Q: The target is a lactococcin 972 family bacteriocin from Streptomyces.

Target sequence: MKISKKAFALSAATGALIAGVTVPSASASTAEPQPTEWGVRTITINPNDSSITPMAWEYAGGGIWSYGSELTARGERCWSKYDHDSKKHSATADMTVKSDKDIQAAGITASASTTAGTAYTCKVYWGVY

Starting binder: LKEEFRKYYRKFLRLLREYFKNGKRFSPKLKKKMRKFFKEFKKFKKRFEKEFPDGDDEETQDFRSFSAQFARMARRL

Folding the sequences together gives this model.
Amino acid sequence: MKISKKAFALSAATGALIAGVTVPSASASTAEPQPTEWGVRTITINPNDSSITPMAWEYAGGGIWSYGSELTARGERCWSKYDHDSKKHSATADMTVKSDKDIQAAGITASASTTAGTAYTCKVYWGVY
Amino acid sequence: LKEEFRKYYRKFLRLLREYFKNGKRFSPKLKKKMRKFFKEFKKFKKRFEKEFPDGDDEETQDFRSFSAQFARMARRL
């Protein structure tokens, strides 16, 4: 295996300072698998709407995506669940200062939930790999 | 009892898949299946609420969210 200047391509700006870095081994990767298909929705609680904690189900990416936002004693709960019968998939709940992501094999519900102050916007995601 | 809730949730997902596959329409057969599911879930809901009246963990919060939505859907059927 060659450990020449190709190994330095990721650190080109760090030239001689990175000369002591080990050959990029399998342990150097921090990239998660990228979904081939994904979606996002921003959830806003409307205090004038009688359905202020809406639950929605969507067919997305060949799976069933459900999500919601609700007030709890601990703050605004932001949650996402995604079920896909045939592919690896994920669900994400993101409130900027806190986030949660769950990646599951086909047939297992991916379920993500986080709670933060009500000033933060709830964004929910689904992904298929 | 929480494991039983997860089983009800998955059964509901199978019904939803049929609904979406059917162009977001409730065939007479699907309506019958949904009504049976909600009737069974209503009995389970009573047992769950009796055992966890003040639970504050995430799965109990999920249960309350889904229970409210199921009641809403049952009235539309």

A: Every structure and outcome here is a computed prediction, and none rests on measurement.

Q: Which better describes the Q61L+S65N variant: a stronger predicted binder than the starting design, or a weaker one?

A: A stronger one, so it becomes the parent sequence. In the binder's third helix, S65 hydrogen-bonds to target E70; N65 keeps that bond and also bonds to target R77 and W79. L61 gives up glutamine's hydrogen bond to R77 but still rests against it. Asparagine's amide, both donor and acceptor, plausibly suits this mixed polar patch, though the replacements share the credit.

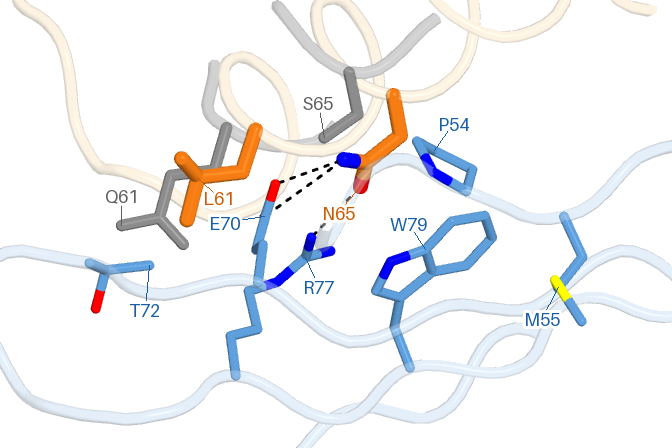
Q61L+S65N beside target E70, R77 and W79, with old side chains gray, new ones orange and target residues blue. Only one of the repeated predictions is pictured each time, with dashes for its possible hydrogen bonds; the description keeps to bonds found in a majority of the models.

Q: How does Q69L affect predicted affinity?

A: It increases, and L69 joins the parent sequence. This third-helix glutamine touches target P54 and W57 and hydrogen-bonds to the backbone of M55. Leucine instead lies along M55, A56 and W57. Covering that nonpolar stretch appears to be worth more than the hydrogen bond.

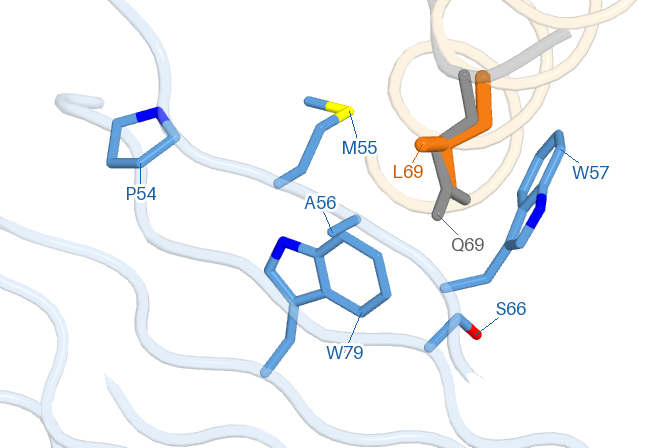
Q69L with target P54, M55, A56 and W57.

Q: E51K+D56E: keep or toss, going by predicted binding?

A: Either; binding looks unaffected, and the parent sequence stays. Binder position 51, in the second helix, has no lasting target contact with either charge. In the following loop, D56 forms a salt bridge with target R74, whereas E56 here only grazes A73. That bridge seems dispensable.

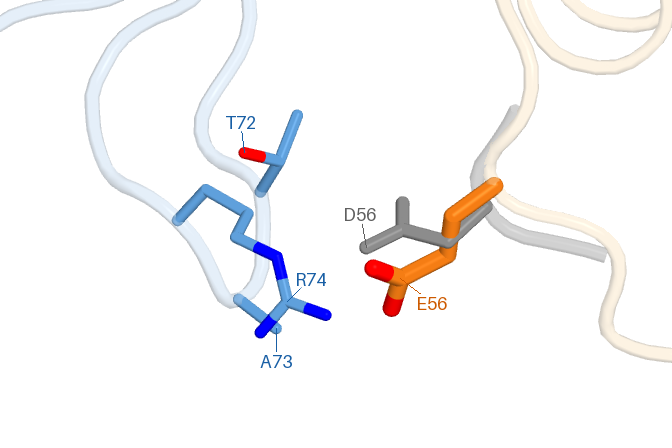
D56E near target A73 and R74.

Q: Is predicted binding impaired by F52Y+M73I?

A: No, it's preserved, though neither replacement is carried forward. Binder loop residue 52 stays off the target as either aromatic. In the third helix, isoleucine meets target W57 as methionine does, suggesting that the exact nonpolar shape matters little here.

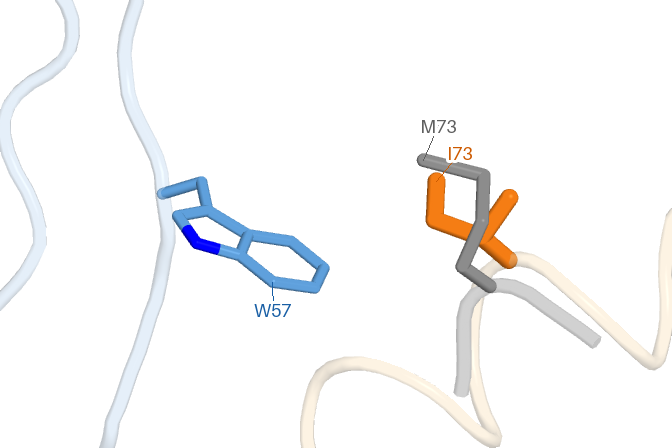
M73I next to target W57.

Q: Would the binder be expected to bind better or worse after Y9Q+F20H?

A: Worse, so both first-helix replacements are dropped. Binder Y9 hydrogen-bonds to target D83 and leans on D83 and T109, while glutamine makes no stable contact. F20 spans target E58, Y59 and I64, but the smaller, more polar histidine retains only Y59. Either loss could be responsible.

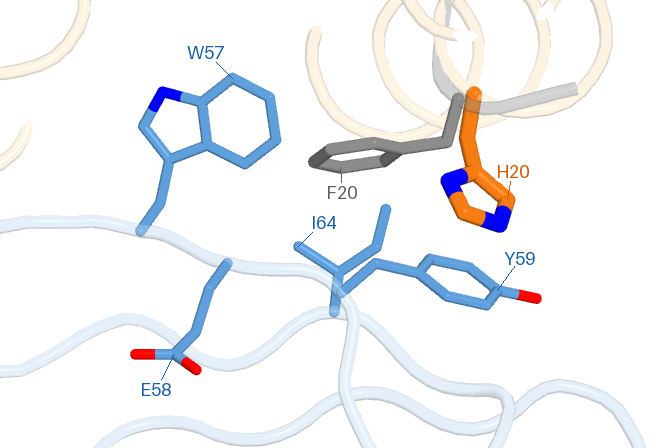
F20H among target W57, E58, Y59 and I64.

Q: Claim: L13V+M73L is a better predicted binder than the parent sequence. Agree or disagree?

A: Disagree; it's about equal and isn't adopted. In the first helix, valine still reaches target I64 and D83, as L13 does. Leucine at binder position 73 only brushes target W57, so close contact from that position seems optional.

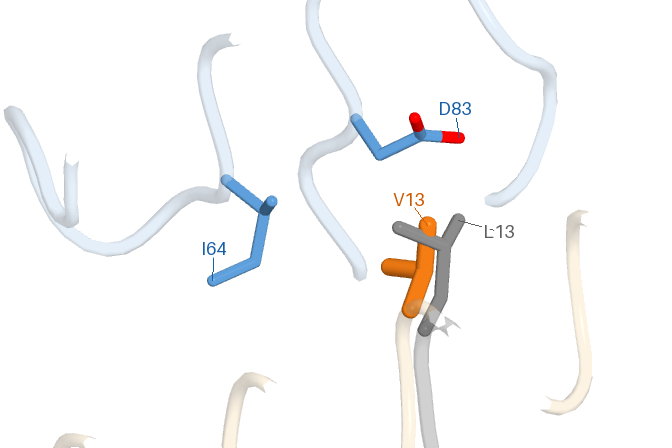
L13V against target I64 and D83.

Q: Is Y9I+F70V predicted to be stronger or weaker than the parent sequence?

A: Weaker, and it is discarded. Isoleucine lacks tyrosine's reach and hydroxyl, and the contacts with target D83 and T109 disappear. Binder F70, in the third helix, only skims target W57, and valine loses even that. As in the Y9Q variant, binder F12 also leaves W57. This points toward Y9 mattering, although neither step changes it alone.

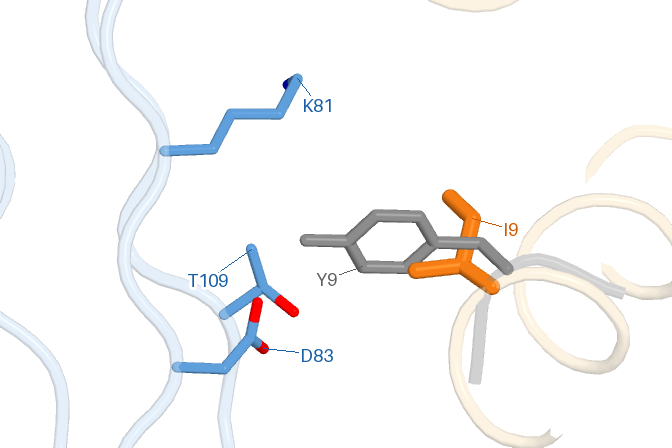
Y9I with target K81, D83 and T109.

Q: What does R10Q do to predicted affinity?

A: Nothing discernible, so R10 stays. In the parent sequence this first-helix arginine has no persistent target contact. Glutamine gains a hydrogen bond to target T109, but an exposed bond may do little more than replace one with water.

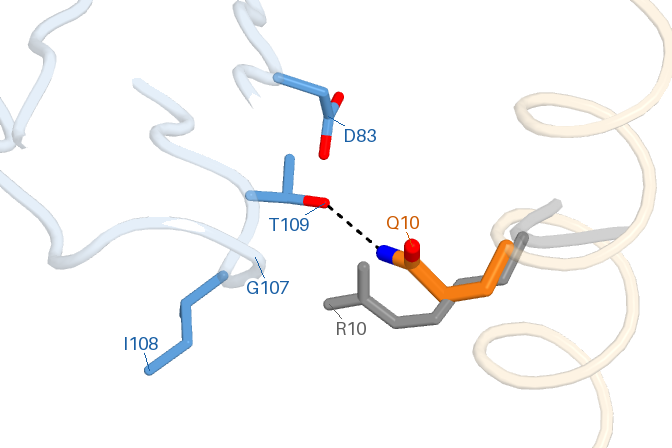
R10Q near target D83 and T109.

Q: Keep or toss R72Q, on predicted binding?

A: Either, as binding comes out the same; the parent sequence stands. From the binder's third helix, both arginine and glutamine hydrogen-bond to the backbone of target M55. A neutral polar side chain apparently serves as well as a charged one.

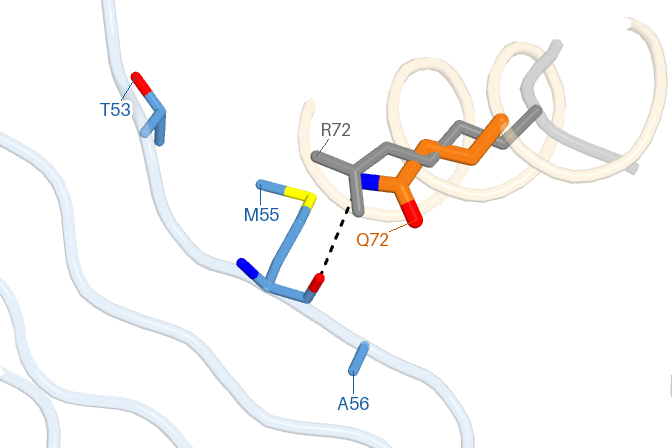
R72Q beside target T53, M55 and A56.

Q: Does F20L impair predicted binding?

A: Yes, so F20 is retained. Leucine keeps the contact with target E58 but loses Y59 and I64. This step isolates position 20, and nonpolar character alone looks insufficient. Together with the histidine variant, it suggests that the site needs phenylalanine's broad, hydrophobic ring.

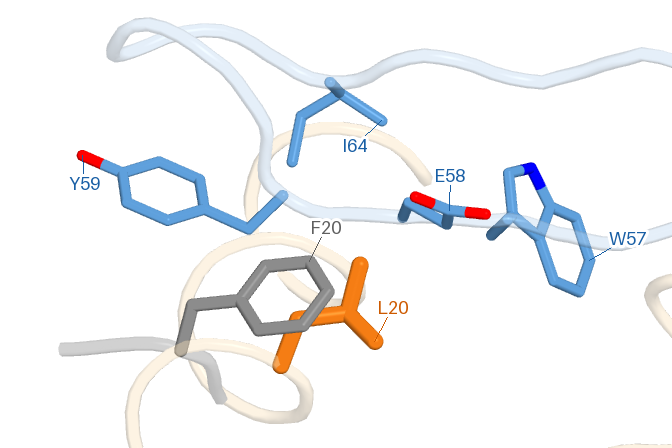
F20L facing target E58, Y59 and I64.

Q: Should L16M+E58Y bind better or worse in the predictions?

A: Worse, and it is set aside. In the first helix, L16 touches target W57 and I64, but methionine holds only W57. The binder's E58, in the third helix, forms a salt bridge with target R77 and a hydrogen bond with S113; tyrosine does neither and just grazes S111. Binder D62 also loses its bridge to R77. Poorer charge pairing and poorer nonpolar fit may both contribute.

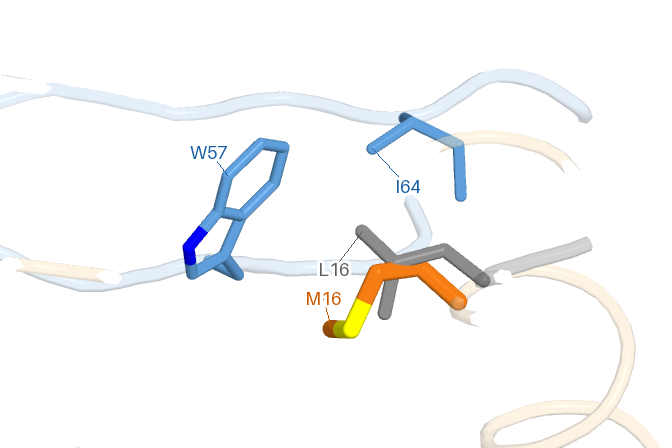
L16M with target W57 and I64.

Q: Claim: N65R+F70Y improves on the parent sequence in predicted binding. Agree?

A: Disagree; it is predicted to bind far worse and is rejected. Arginine forms a salt bridge with target E70, but gives up N65's hydrogen bonds to R77 and W79 and puts a positive charge close to R77. Binder residue 70 makes only glancing contact with target W57 either way. Repulsion and lost bonds at 65 are the likelier cause, though the replacements aren't separated.

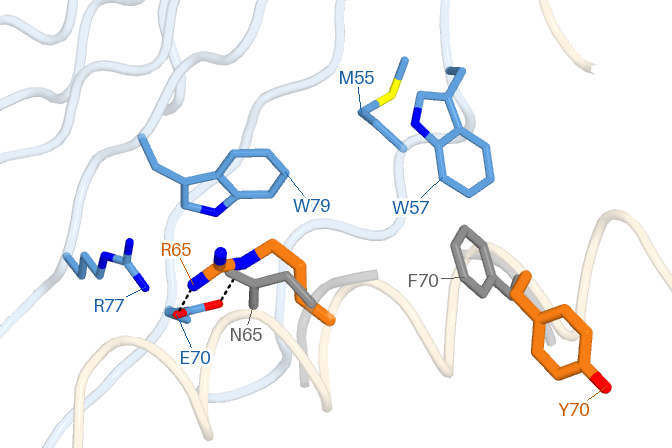
N65R+F70Y with target W57, E70, R77 and W79.

Q: Is the D62N variant a stronger or weaker predicted binder?

A: Neither; it is equivalent, and D62 remains. This third-helix aspartate forms salt bridges with target R77 and K81, while asparagine offers only a hydrogen bond to R77. The charge seems expendable, perhaps because binder E58 still pairs with R77.

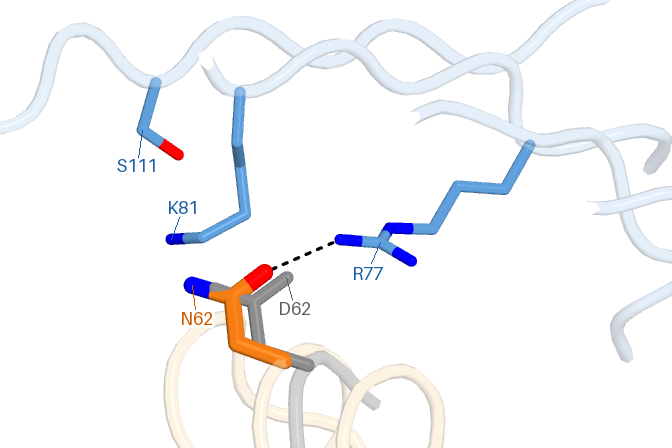
D62N by target R77 and K81.

Q: Evaluate the effect of L16V+R17L on predicted affinity.

A: There is no discernible effect, so the parent sequence is unchanged. Unlike methionine, valine at binder position 16 keeps both target W57 and I64. Next door, R17 forms a salt bridge with target D85, hydrogen-bonds to the G62 backbone and touches I64. Leucine gives up the polar bonds but lies against Y59 and I64, which may compensate.

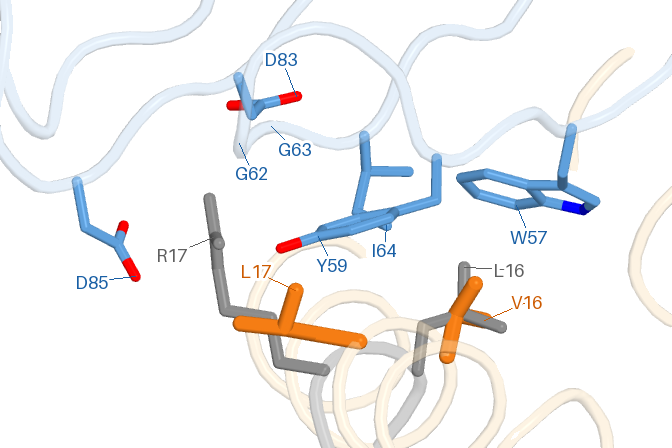
L16V+R17L with target W57, Y59, G62, I64 and D85.

Q: L69Q+R72P: do the predictions say keep or toss?

A: Toss; predicted binding worsens. Glutamine touches target P54 and hydrogen-bonds to W57, but loses leucine's contacts with M55 and A56, undoing the earlier favorable replacement. Proline drops R72's bond to the M55 backbone and may also strain the binder's helix. Both could play a part.

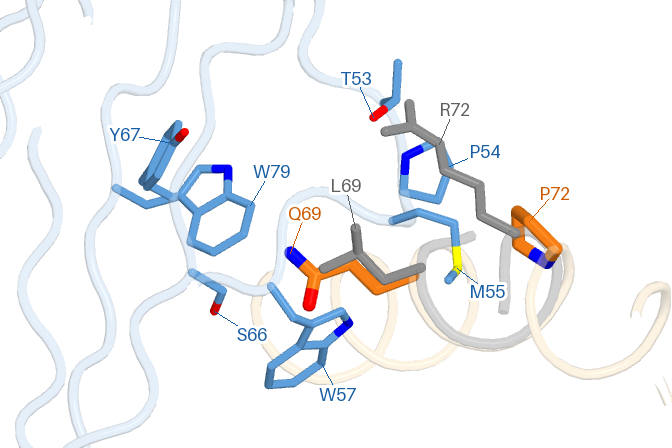
L69Q+R72P along target P54, M55 and W57.

Q: Is predicted binding impaired by E58M+F66Y?

A: Yes, severely, and the pair is dropped. Methionine touches target S113 but cannot reproduce binder E58's hydrogen bond there or its salt bridge to R77. Binder F66, in the third helix, sits against target S66, W79 and K81; tyrosine shifts from W79 to W57 and hydrogen-bonds to S66. Both variants lacking the glutamate fare worse, which implicates it, but the added hydroxyl may also fit poorly.

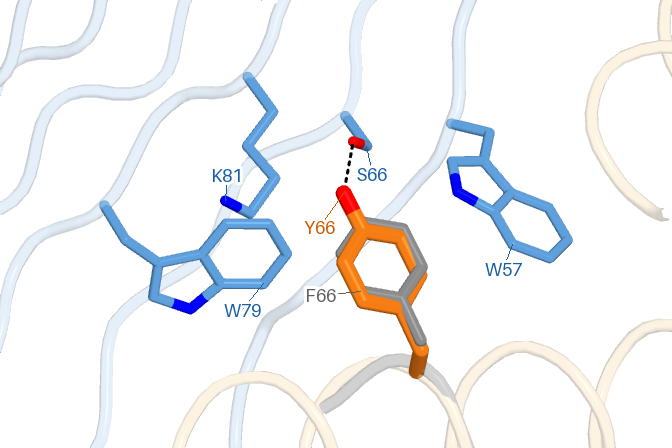
F66Y among target W57, S66, W79 and K81.

Q: Would F38K+D56E be expected to bind better or worse?

A: Better, and it becomes the parent sequence. Binder position 38, in the second helix, has no regular target contact before or after. E56 here preserves aspartate's salt bridge to target R74. The contacts don't explain the gain, and since D56E also appears in a variant with unchanged predicted binding, it can't simply take the credit.

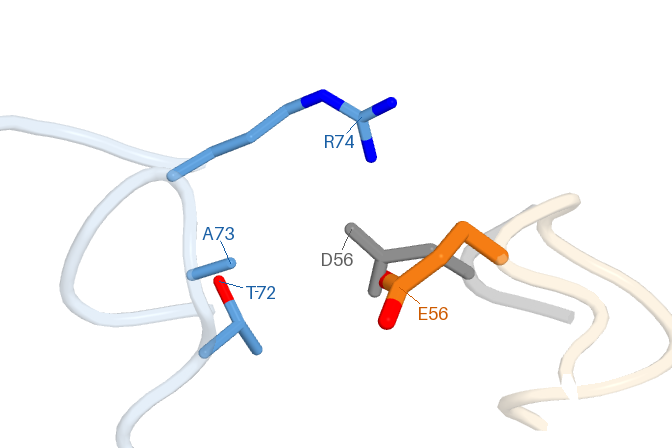
D56E alongside target T72, A73 and R74.

Q: Which design is best overall?

A: That last one, carrying F38K+D56E+Q61L+S65N+Q69L. It is predicted to bind far better than the starting design, with a confidently modelled interface.

Final binder: LKEEFRKYYRKFLRLLREYFKNGKRFSPKLKKKMRKFKKEFKKFKKRFEKEFPDGEDEETLDFRNFSALFARMARRL

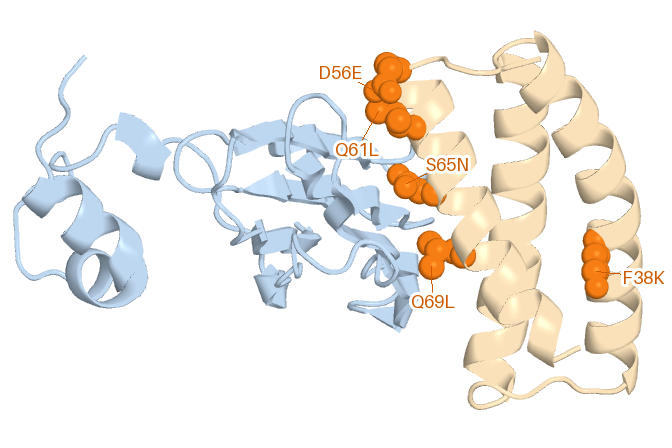
The final complex, with the target pale blue, the binder pale orange and side chains that differ from the start as orange spheres.

Q: What does this target want from a binder?

A: The predictions favor nonpolar cover over the target's strand surface around M55, W57, Y59 and I64. Binder F12, L13, L16, F20 and L69 provide much of it. The clearest preferences, each tested alone, are phenylalanine over leucine at 20 and leucine over glutamine at 69. Valine is tolerated at 13 and 16.

They also favor well-matched polar partners: a neutral asparagine at binder 65 among target E70, R77 and W79, a glutamate at 58 for R77 and S113, and a tyrosine at 9 for D83. These preferences come from paired replacements and are less certain. Binder positions 10, 17, 62 and 73 look more forgiving, and 72 accepts glutamine.

The predictions argue against shrinking the aromatics at binder 9 and 20, removing the acid at 58, or placing a positive charge at 65 beside target R77. Methionine at 16, tyrosine at 66, replacements at 70 and proline at 72 also warrant caution, since they appear only in variants predicted to bind more weakly.